Interviewer: The target is the NTF2 domain-containing protein from Gouania willdenowi: MMEKPSAQVAGRAFVRHYYTVLYKEPENLHSFYGKDSLYIHGGLVSNGRSEIQKRVTELSLRDCNTRIRHMDAHFTLSEGIVVQVMGEQSNNMQPMRRFMQTFFLAPEGTAANKFYIHNNMFTYQDEICFSHNFT

The starting nanobody, numbered sequentially, is: QVQLVEYGGGSVQAGGYLRLSCVASGSNIRFNWMGWYRQAPGKERELVASIFGEDDIRYADSVKGRFTISRDNAKNTVYLQMNSLKPEDTAVYYCAAIYVGSTLVIYWGQGTQVTVSS

Co-folded model of the target and the binder:
Amino acid sequence: MMEKPSAQVAGRAFVRHYYTVLYKEPENLHSFYGKDSLYIHGGLVSNGRSEIQKRVTELSLRDCNTRIRHMDAHFTLSEGIVVQVMGEQSNNMQPMRRFMQTFFLAPEGTAANKFYIHNNMFTYQDEICFSHNFT
Amino acid sequence: QVQLVEYGGGSVQAGGYLRLSCVASGSNIRFNWMGWYRQAPGKERELVASIFGEDDIRYADSVKGRFTISRDNAKNTVYLQMNSLKPEDTAVYYCAAIYVGSTLVIYWGQGTQVTVSS
Repeated sequence: MMEKPSAQVAGRAFVRHYYTVLYKEPENLHSFYGKDSLYIHGGLVSNGRSEIQKRVTELSLRDCNTRIRHMDAHFTLSEGIVVQVMGEQSNNMQPMRRFMQTFFLAPEGTAANKFYIHNNMFTYQDEICFSHNFT
Repeated sequence: QVQLVEYGGGSVQAGGYLRLSCVASGSNIRFNWMGWYRQAPGKERELVASIFGEDDIRYADSVKGRFTISRDNAKNTVYLQMNSLKPEDTAVYYCAAIYVGSTLVIYWGQGTQVTVSS
């Protein structure tokens, strides 16, 4: 049986630190990512630490306060951890906006106990298009 | 090169007490989370007690009121005081810790046997 409580604990520890860095040191956010990482924000893709650093700067992230409403985490294929966050986030003293962010944490090299952000996807819920007709 | 080592396991009669310690060696890292798991033969490993940050302490219902977790940040050590021990507390007890920097790192100890005889 997989150690599901360990994934939940790991996910909680990770997201607390990630959003703390986002609040205190957004210029260092790219340090969570690797050379092949994808940072997807509102559907726009940045690839690798250099592009991610540029994207974070372009987003003008300042004093981002994050309130986590829901967090779930599970071990998955390739020894990875999937973390899903739903909550509210403010940027640069703007009102809180509902968001979701999904992280895939992958093993770093051959170490089974050390993880970096391989990919993530961030979306503000008020930017989600509901004009799509599935009929 | 961080290693977690558990101390204080052993055999005790029901109603007795034991104090486990888990010492992190090889580095003076301040962990974001530290905790104790246990695994009895044929059962899944379960979280027994944990500390998140400085004061977010949680216990499994089966040990609440009998076990107390604490940590000494200066020594990177976590303790588990186990009182009013029962035969069903018999298990291998594992220390675990999580550090988050630019990467997330999960550490496990090797385990220490606790045996409670009736």

Designer: All structures and effects here come from computation, not experiment.

Interviewer: With tryptophan in place of the nanobody's Asp56 and glutamate in place of Leu104, does it bind more or less avidly?

Designer: Far less avidly, the predictions say, with no reliable pose. Asp56 in CDR2 forms a salt bridge with the target's Arg12, while Leu104 in CDR3 nestles against target Ala10, Phe14 and Phe115. Losing the bridge or burying a charge could each be costly.

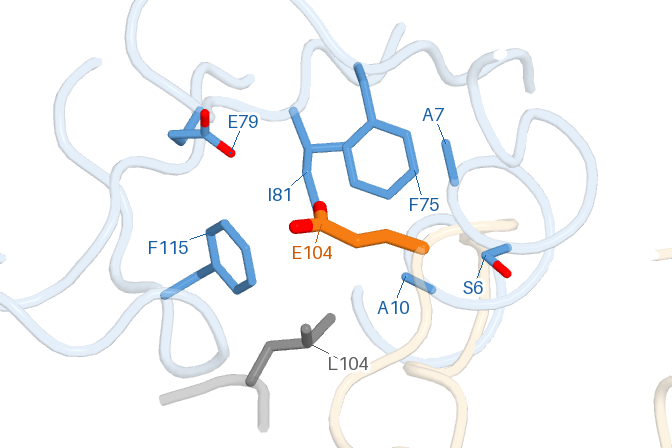
Glutamate replacing Leu104, overlaid on the parent's pose near Ala10 and Phe115, with the old side chain gray, the new orange and target residues blue. In every panel, a dashed line is a polar contact in that particular model; a bond that most other predictions lack is treated as absent in the text.

Interviewer: Say what tyrosine in place of Trp33 and phenylalanine in place of Tyr107 do to the interaction.

Designer: Nothing notable in the model. Tyr33 in CDR1 rests on the target's Val9 as tryptophan does, and CDR3 position 107 still only grazes target Asn113. Both stay aromatic, which may be enough.

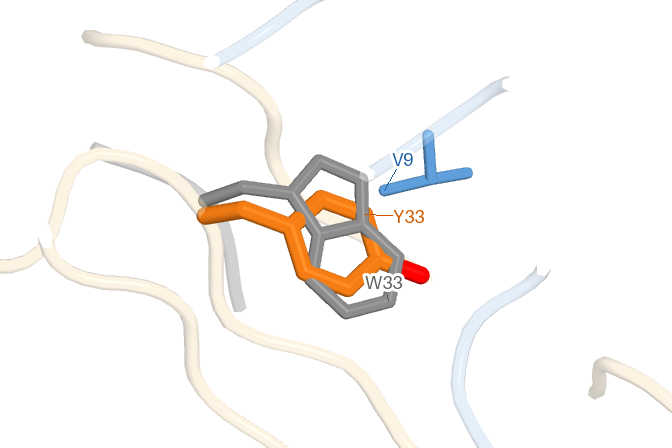
Tyrosine replacing Trp33, beside target Val9.

Interviewer: Where does a mutant with aspartate for Arg58 and tryptophan for both Leu104 and Ile106 land relative to the parent?

Designer: Far below it, as predicted, without a dependable pose. Aspartate would remove a like charge near the target's Arg12. But Leu104 and Ile106 make backbone hydrogen bonds to target Phe115 and Asn113, respectively, and two bulky rings might disrupt that pairing.

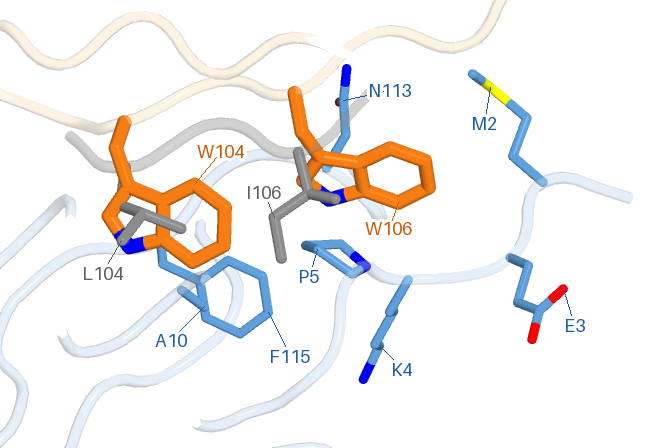
Tryptophans replacing Leu104 and Ile106, near target Pro5, Ala10, Asn113 and Phe115.

Interviewer: Are glutamate in place of Phe52 and lysine in place of Ser102 worth synthesizing for tighter binding?

Designer: Probably not; predicted binding looks unchanged. Phe52 in CDR2 lies against the target's Arg12, Ala13 and Arg16. Glutamate loses Ala13 but forms salt bridges with both arginines, perhaps an even trade. The binder's Asp56 also reaches Arg16, and Lys102 keeps serine's contact with target Ser31.

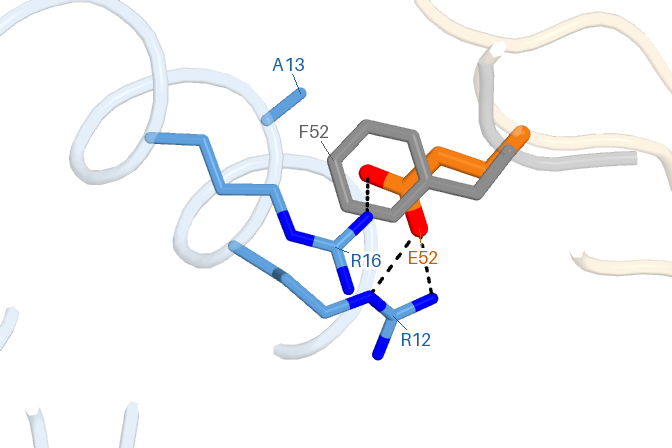
Glutamate replacing Phe52, with target Arg12, Ala13 and Arg16.

Interviewer: Does binding strengthen or weaken with glutamate for Arg58 and threonine for Val105?

Designer: Apparently neither, in the model. Glu58 removes the like charge near the target's Arg12 but finds no lasting partner. Thr105 merely brushes target Asn113 and Lys114, where valine sits snugly. Either both effects are small or they cancel.

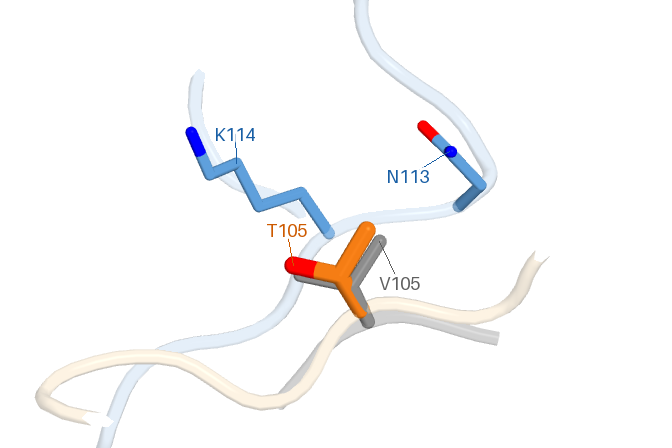
Threonine replacing Val105, beside target Asn113 and Lys114.

Interviewer: What does leucine in place of Trp33 do, again with threonine for Val105?

Designer: It greatly loosens the predicted interaction, leaving no trustworthy pose. Since Thr105 is tolerated in the previous mutant, suspicion falls on Leu33. Covering the target's Val9 may take a broad ring such as tryptophan's or tyrosine's.

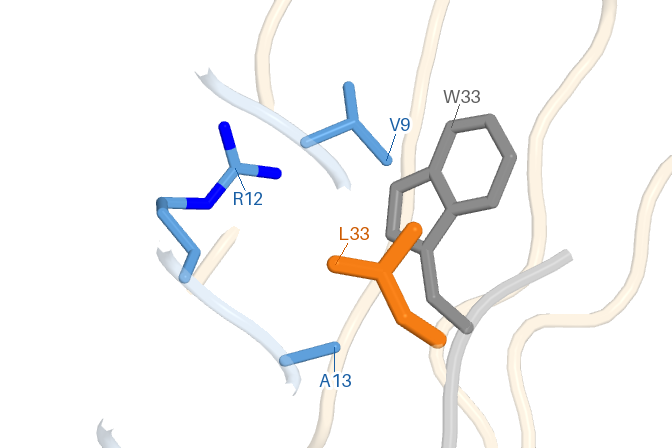
Leucine replacing Trp33, near target Val9, Arg12 and Ala13.

Interviewer: Where do phenylalanine for Leu104 and alanine for Tyr107 land?

Designer: Far below the parent in predicted binding. Phe104 keeps leucine's contacts and adds the target's Leu105, while Ala107 hardly reaches the target. The nanobody's framework gains contacts, but its Ser102, Thr103 and Val105 lose theirs with target Ser31, Phe115 and Asn113, respectively. Either substitution might be shifting CDR3.

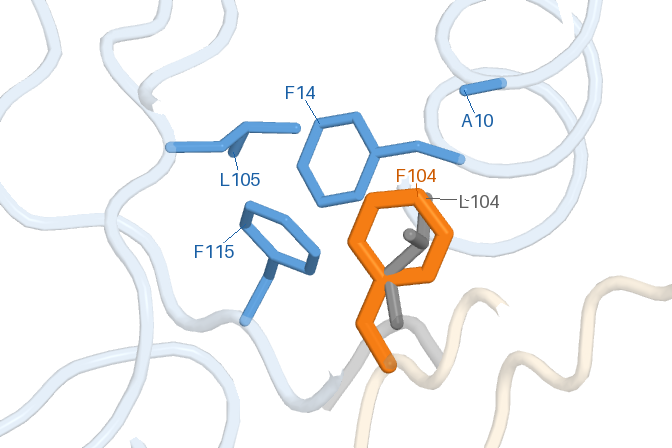
Phenylalanine replacing Leu104, among target Ala10, Phe14, Leu105 and Phe115.

Interviewer: Is it worth making leucine for Val100, arginine for Gly101 and glycine for Tyr107?

Designer: No, it is predicted to bind far worse, with no convincing pose. Val100 fits against the target's Ala13, Phe14 and His17, and Gly101 skims His17 and Phe32. Larger side chains may crowd that surface, and glycine at 107 may slacken the loop.

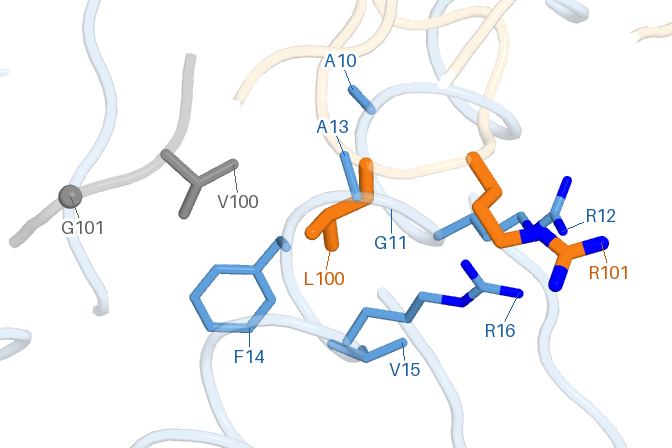
Leucine and arginine replacing Val100 and Gly101, overlaid on the parent's pose near target Ala13 and Phe14.

Interviewer: With serine for Arg58, histidine for Leu104 and threonine for Tyr107, is binding more or less avid?

Designer: Much less avid in the prediction, and the pose is uncertain. Histidine brings a polar ring to leucine's greasy site beside the target's Phe14 and Phe115. That is a plausible cause, though the other two substitutions cannot be excluded.

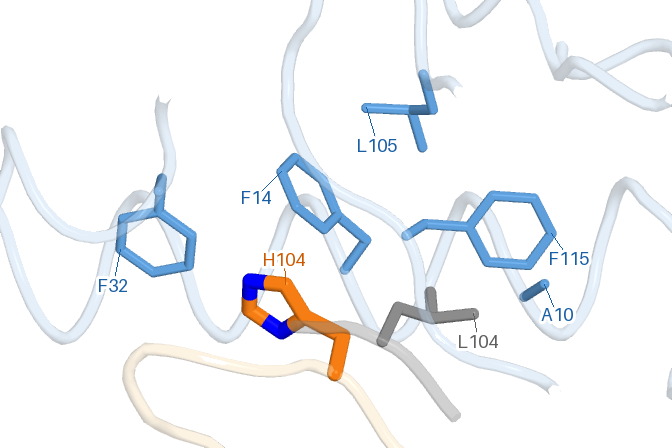
Histidine replacing Leu104, near target Ala10, Phe14 and Phe115.

Interviewer: Say what lysine for Phe52, arginine for Asp56 and valine for Leu104 do.

Designer: They sharply weaken the modelled interaction, and no clear pose emerges. Two new positive charges would face the target's Arg12 and Arg16, and Asp56's salt bridge would go. The shorter valine may also underfill leucine's site.

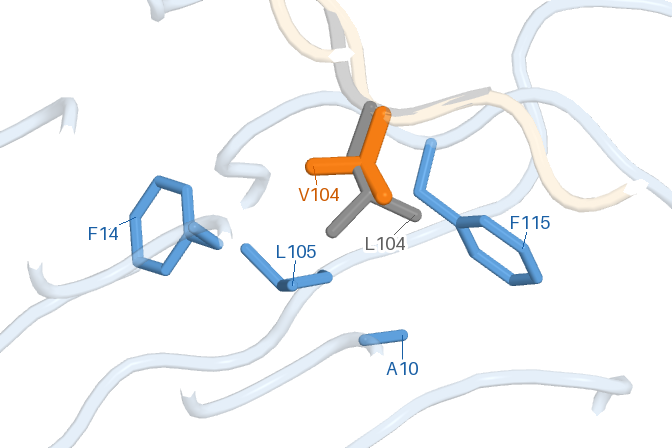
Valine replacing Leu104, near target Ala10, Phe14 and Phe115.

Interviewer: How do threonine for Val100 and methionine for Tyr107 compare with the parent?

Designer: Below it in predicted binding. Thr100 keeps the target's Ala13 and His17 but loses Phe14, as does the binder's Leu104. Met107 makes no lasting contact. Although Gly101 gains a backbone hydrogen bond to His17, threonine's hydroxyl may suit this nonpolar patch poorly.

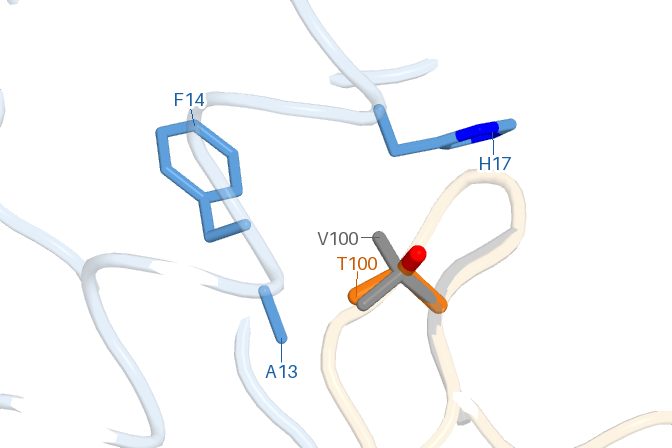
Threonine replacing Val100, with target Ala13, Phe14 and His17.

Interviewer: Would you synthesize glutamate in place of Ser50 with leucine in place of Phe52?

Designer: Yes, it is predicted to bind better, and it becomes the parent. Ser50 has no steady partner, whereas Glu50 forms a salt bridge with the target's Arg12. Leu52 keeps phenylalanine's contacts and adds a backbone hydrogen bond to target Arg16, while Val100 gains one to His17. Either CDR2 substitution could be responsible.

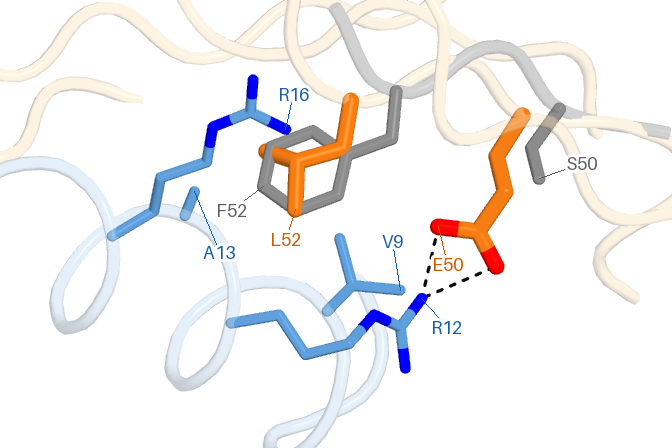
Glutamate and leucine replacing Ser50 and Phe52, near target Arg12, Ala13 and Arg16.

Interviewer: On that parent, do tryptophan for Ile98 and valine for Leu104 raise or lower avidity?

Designer: They lower it steeply in the model, leaving no credible pose. Ile98 in CDR3 sits against the target's Val9 and Ala13, where tryptophan may not fit. Valine may again leave a gap beside target Phe14.

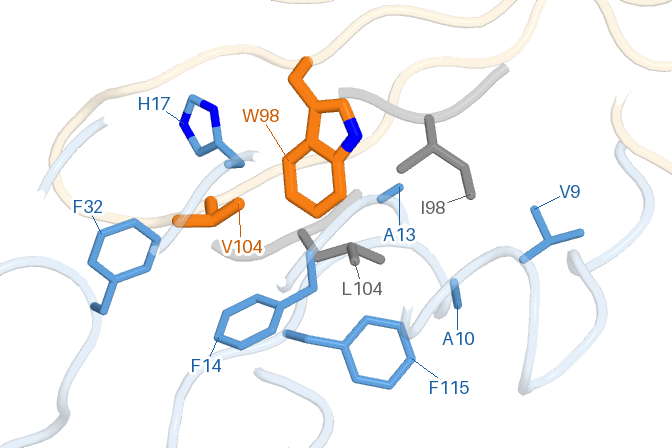
Tryptophan and valine replacing Ile98 and Leu104, near target Val9, Ala13, Phe14 and Phe115.

Interviewer: What do glycine for Glu50, serine for Thr103 and tyrosine for Ile106 do?

Designer: They tighten the predicted interaction, and this becomes the parent. Tyr106 keeps isoleucine's contacts with the target's Pro5, Asn113 and Phe115, spreads onto Lys4 and Ala112, and hydrogen-bonds to Ala112's backbone. Ser103 trades target Phe115 for Lys114 and a hydrogen bond to Glu108. Gly50 gives up the bridge to Arg12, but the binder's Asp56 resumes it. The wider CDR3 contact plausibly helps, though no substitution is isolated.

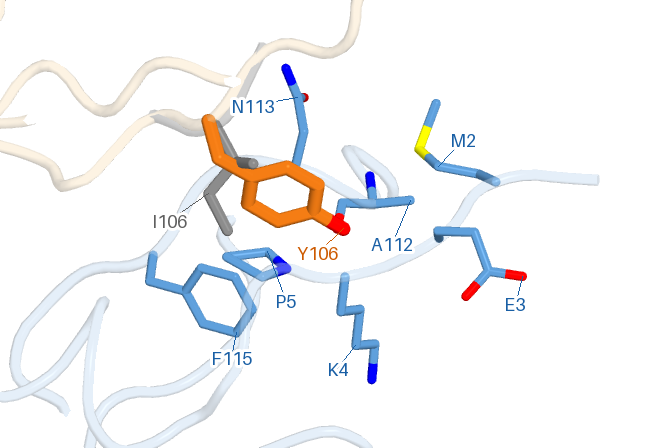
Tyrosine replacing Ile106, among target Lys4, Pro5, Ala112, Asn113 and Phe115.

Interviewer: Where do aspartate for Asn32, serine for Gly50 and phenylalanine for Leu52 land?

Designer: Below the new parent, by prediction. Asn32 in CDR1 only grazes the target's His17; aspartate forms a salt bridge with target Arg16, but the binder's Asp55 loses its own. Phe52 lacks leucine's backbone hydrogen bond to Arg16, framework Tyr37 loses its bond to target Ser6, and Ser50 stays unengaged. The new bridge may simply displace an old one.

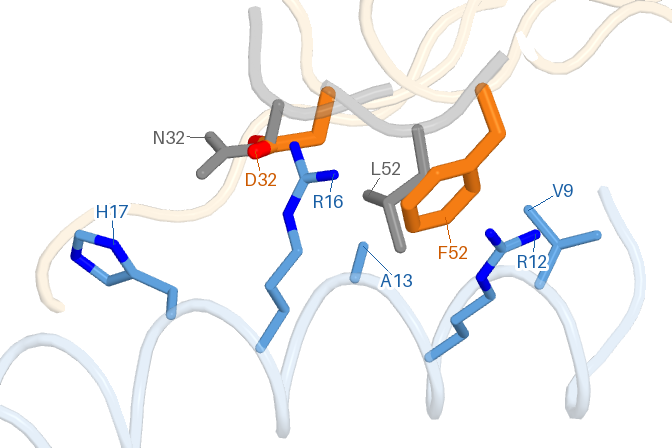
Aspartate and phenylalanine replacing Asn32 and Leu52, near target Arg12, Arg16 and His17.

Interviewer: Are valine for Ile98 and tyrosine for Ser103 worth making?

Designer: Probably not; computed binding is about the same. Val98 keeps the target's Pro5 and swaps Val9 and Ala10 for Ala13. Tyr103 gives up serine's hydrogen bond but lies against target Glu108, Phe115 and Tyr116. New packing seems to offset the losses.

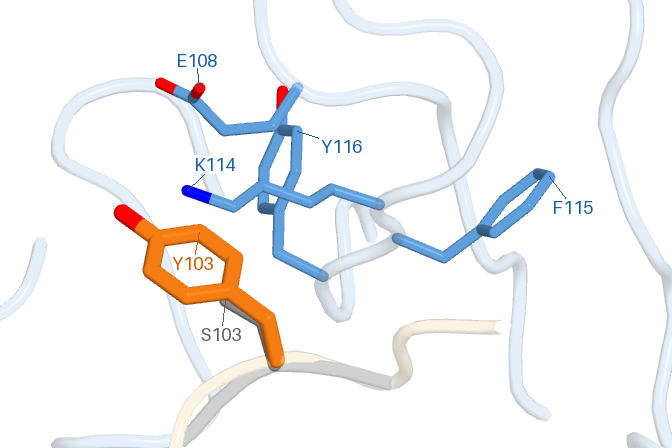
Tyrosine replacing Ser103, near target Glu108, Lys114, Phe115 and Tyr116.

Interviewer: With lysine in place of both Asp56 and Tyr106, is binding more or less avid?

Designer: Far less, the model suggests, with no settled pose. Lys56 would turn attraction to the target's Arg12 into repulsion. Lys106 would sacrifice the ring's broad contact and put a positive charge near target Lys4.

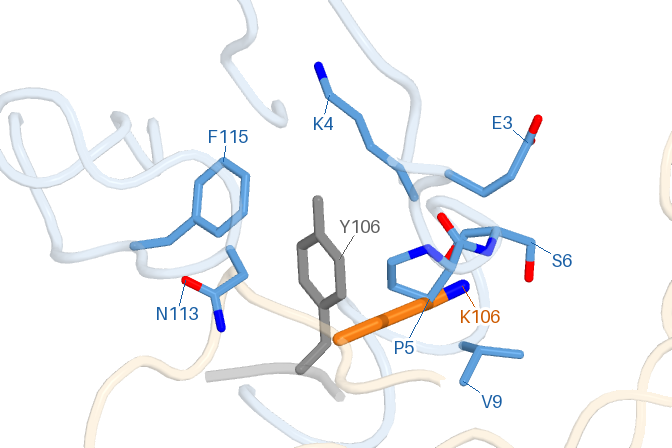
Lysine replacing Tyr106, overlaid on the parent's pose near target Lys4, Pro5, Asn113 and Phe115.

Interviewer: Say what glutamate for Gly53, lysine for Arg58 and glutamate for Tyr107 do.

Designer: They loosen the predicted interaction greatly. Like the residues they replace, Glu53 and Glu107 only skim the target's Arg16 and Asn113, respectively. Lys58 loses arginine's packing on target Arg12, and the binder's Leu52 and Tyr37 lose their hydrogen bonds. These contacts don't fully explain so large a drop.

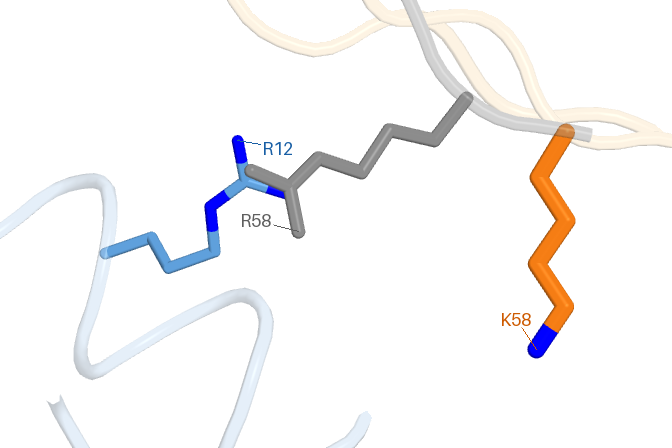
Lysine replacing Arg58, beside target Arg12.

Interviewer: Which design is best overall?

Designer: The current parent, with Gly50, Leu52, Ser103 and Tyr106. It has a confidently modelled interface and is predicted to bind far better than the start: QVQLVEYGGGSVQAGGYLRLSCVASGSNIRFNWMGWYRQAPGKERELVAGILGEDDIRYADSVKGRFTISRDNAKNTVYLQMNSLKPEDTAVYYCAAIYVGSSLVYYWGQGTQVTVSS

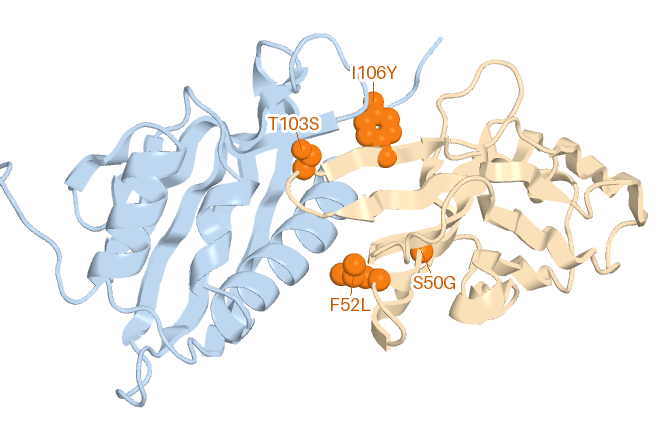
The final complex, target pale blue and binder pale orange, with side chains that differ from the start as orange spheres.

Interviewer: What does this target want from a binder?

Designer: The predictions favor a closely fitting CDR3: modest nonpolar side chains at 98 and 100 against the target's first helix, leucine at 104 beside target Phe14 and Phe115, and tyrosine at 106, with backbone bonds to target Phe115 and Asn113. They also favor an aromatic at binder position 33, leucine at 52, and Asp55 and Asp56 facing the target's Arg16 and Arg12. Binder positions 102 and 103 look more forgiving.

They disfavor positive charge at 52 or 56. Every mutant that replaces Leu104 or Val100, or removes the aromatic ring at 107, also fares worse, although each carries other substitutions that may share the blame.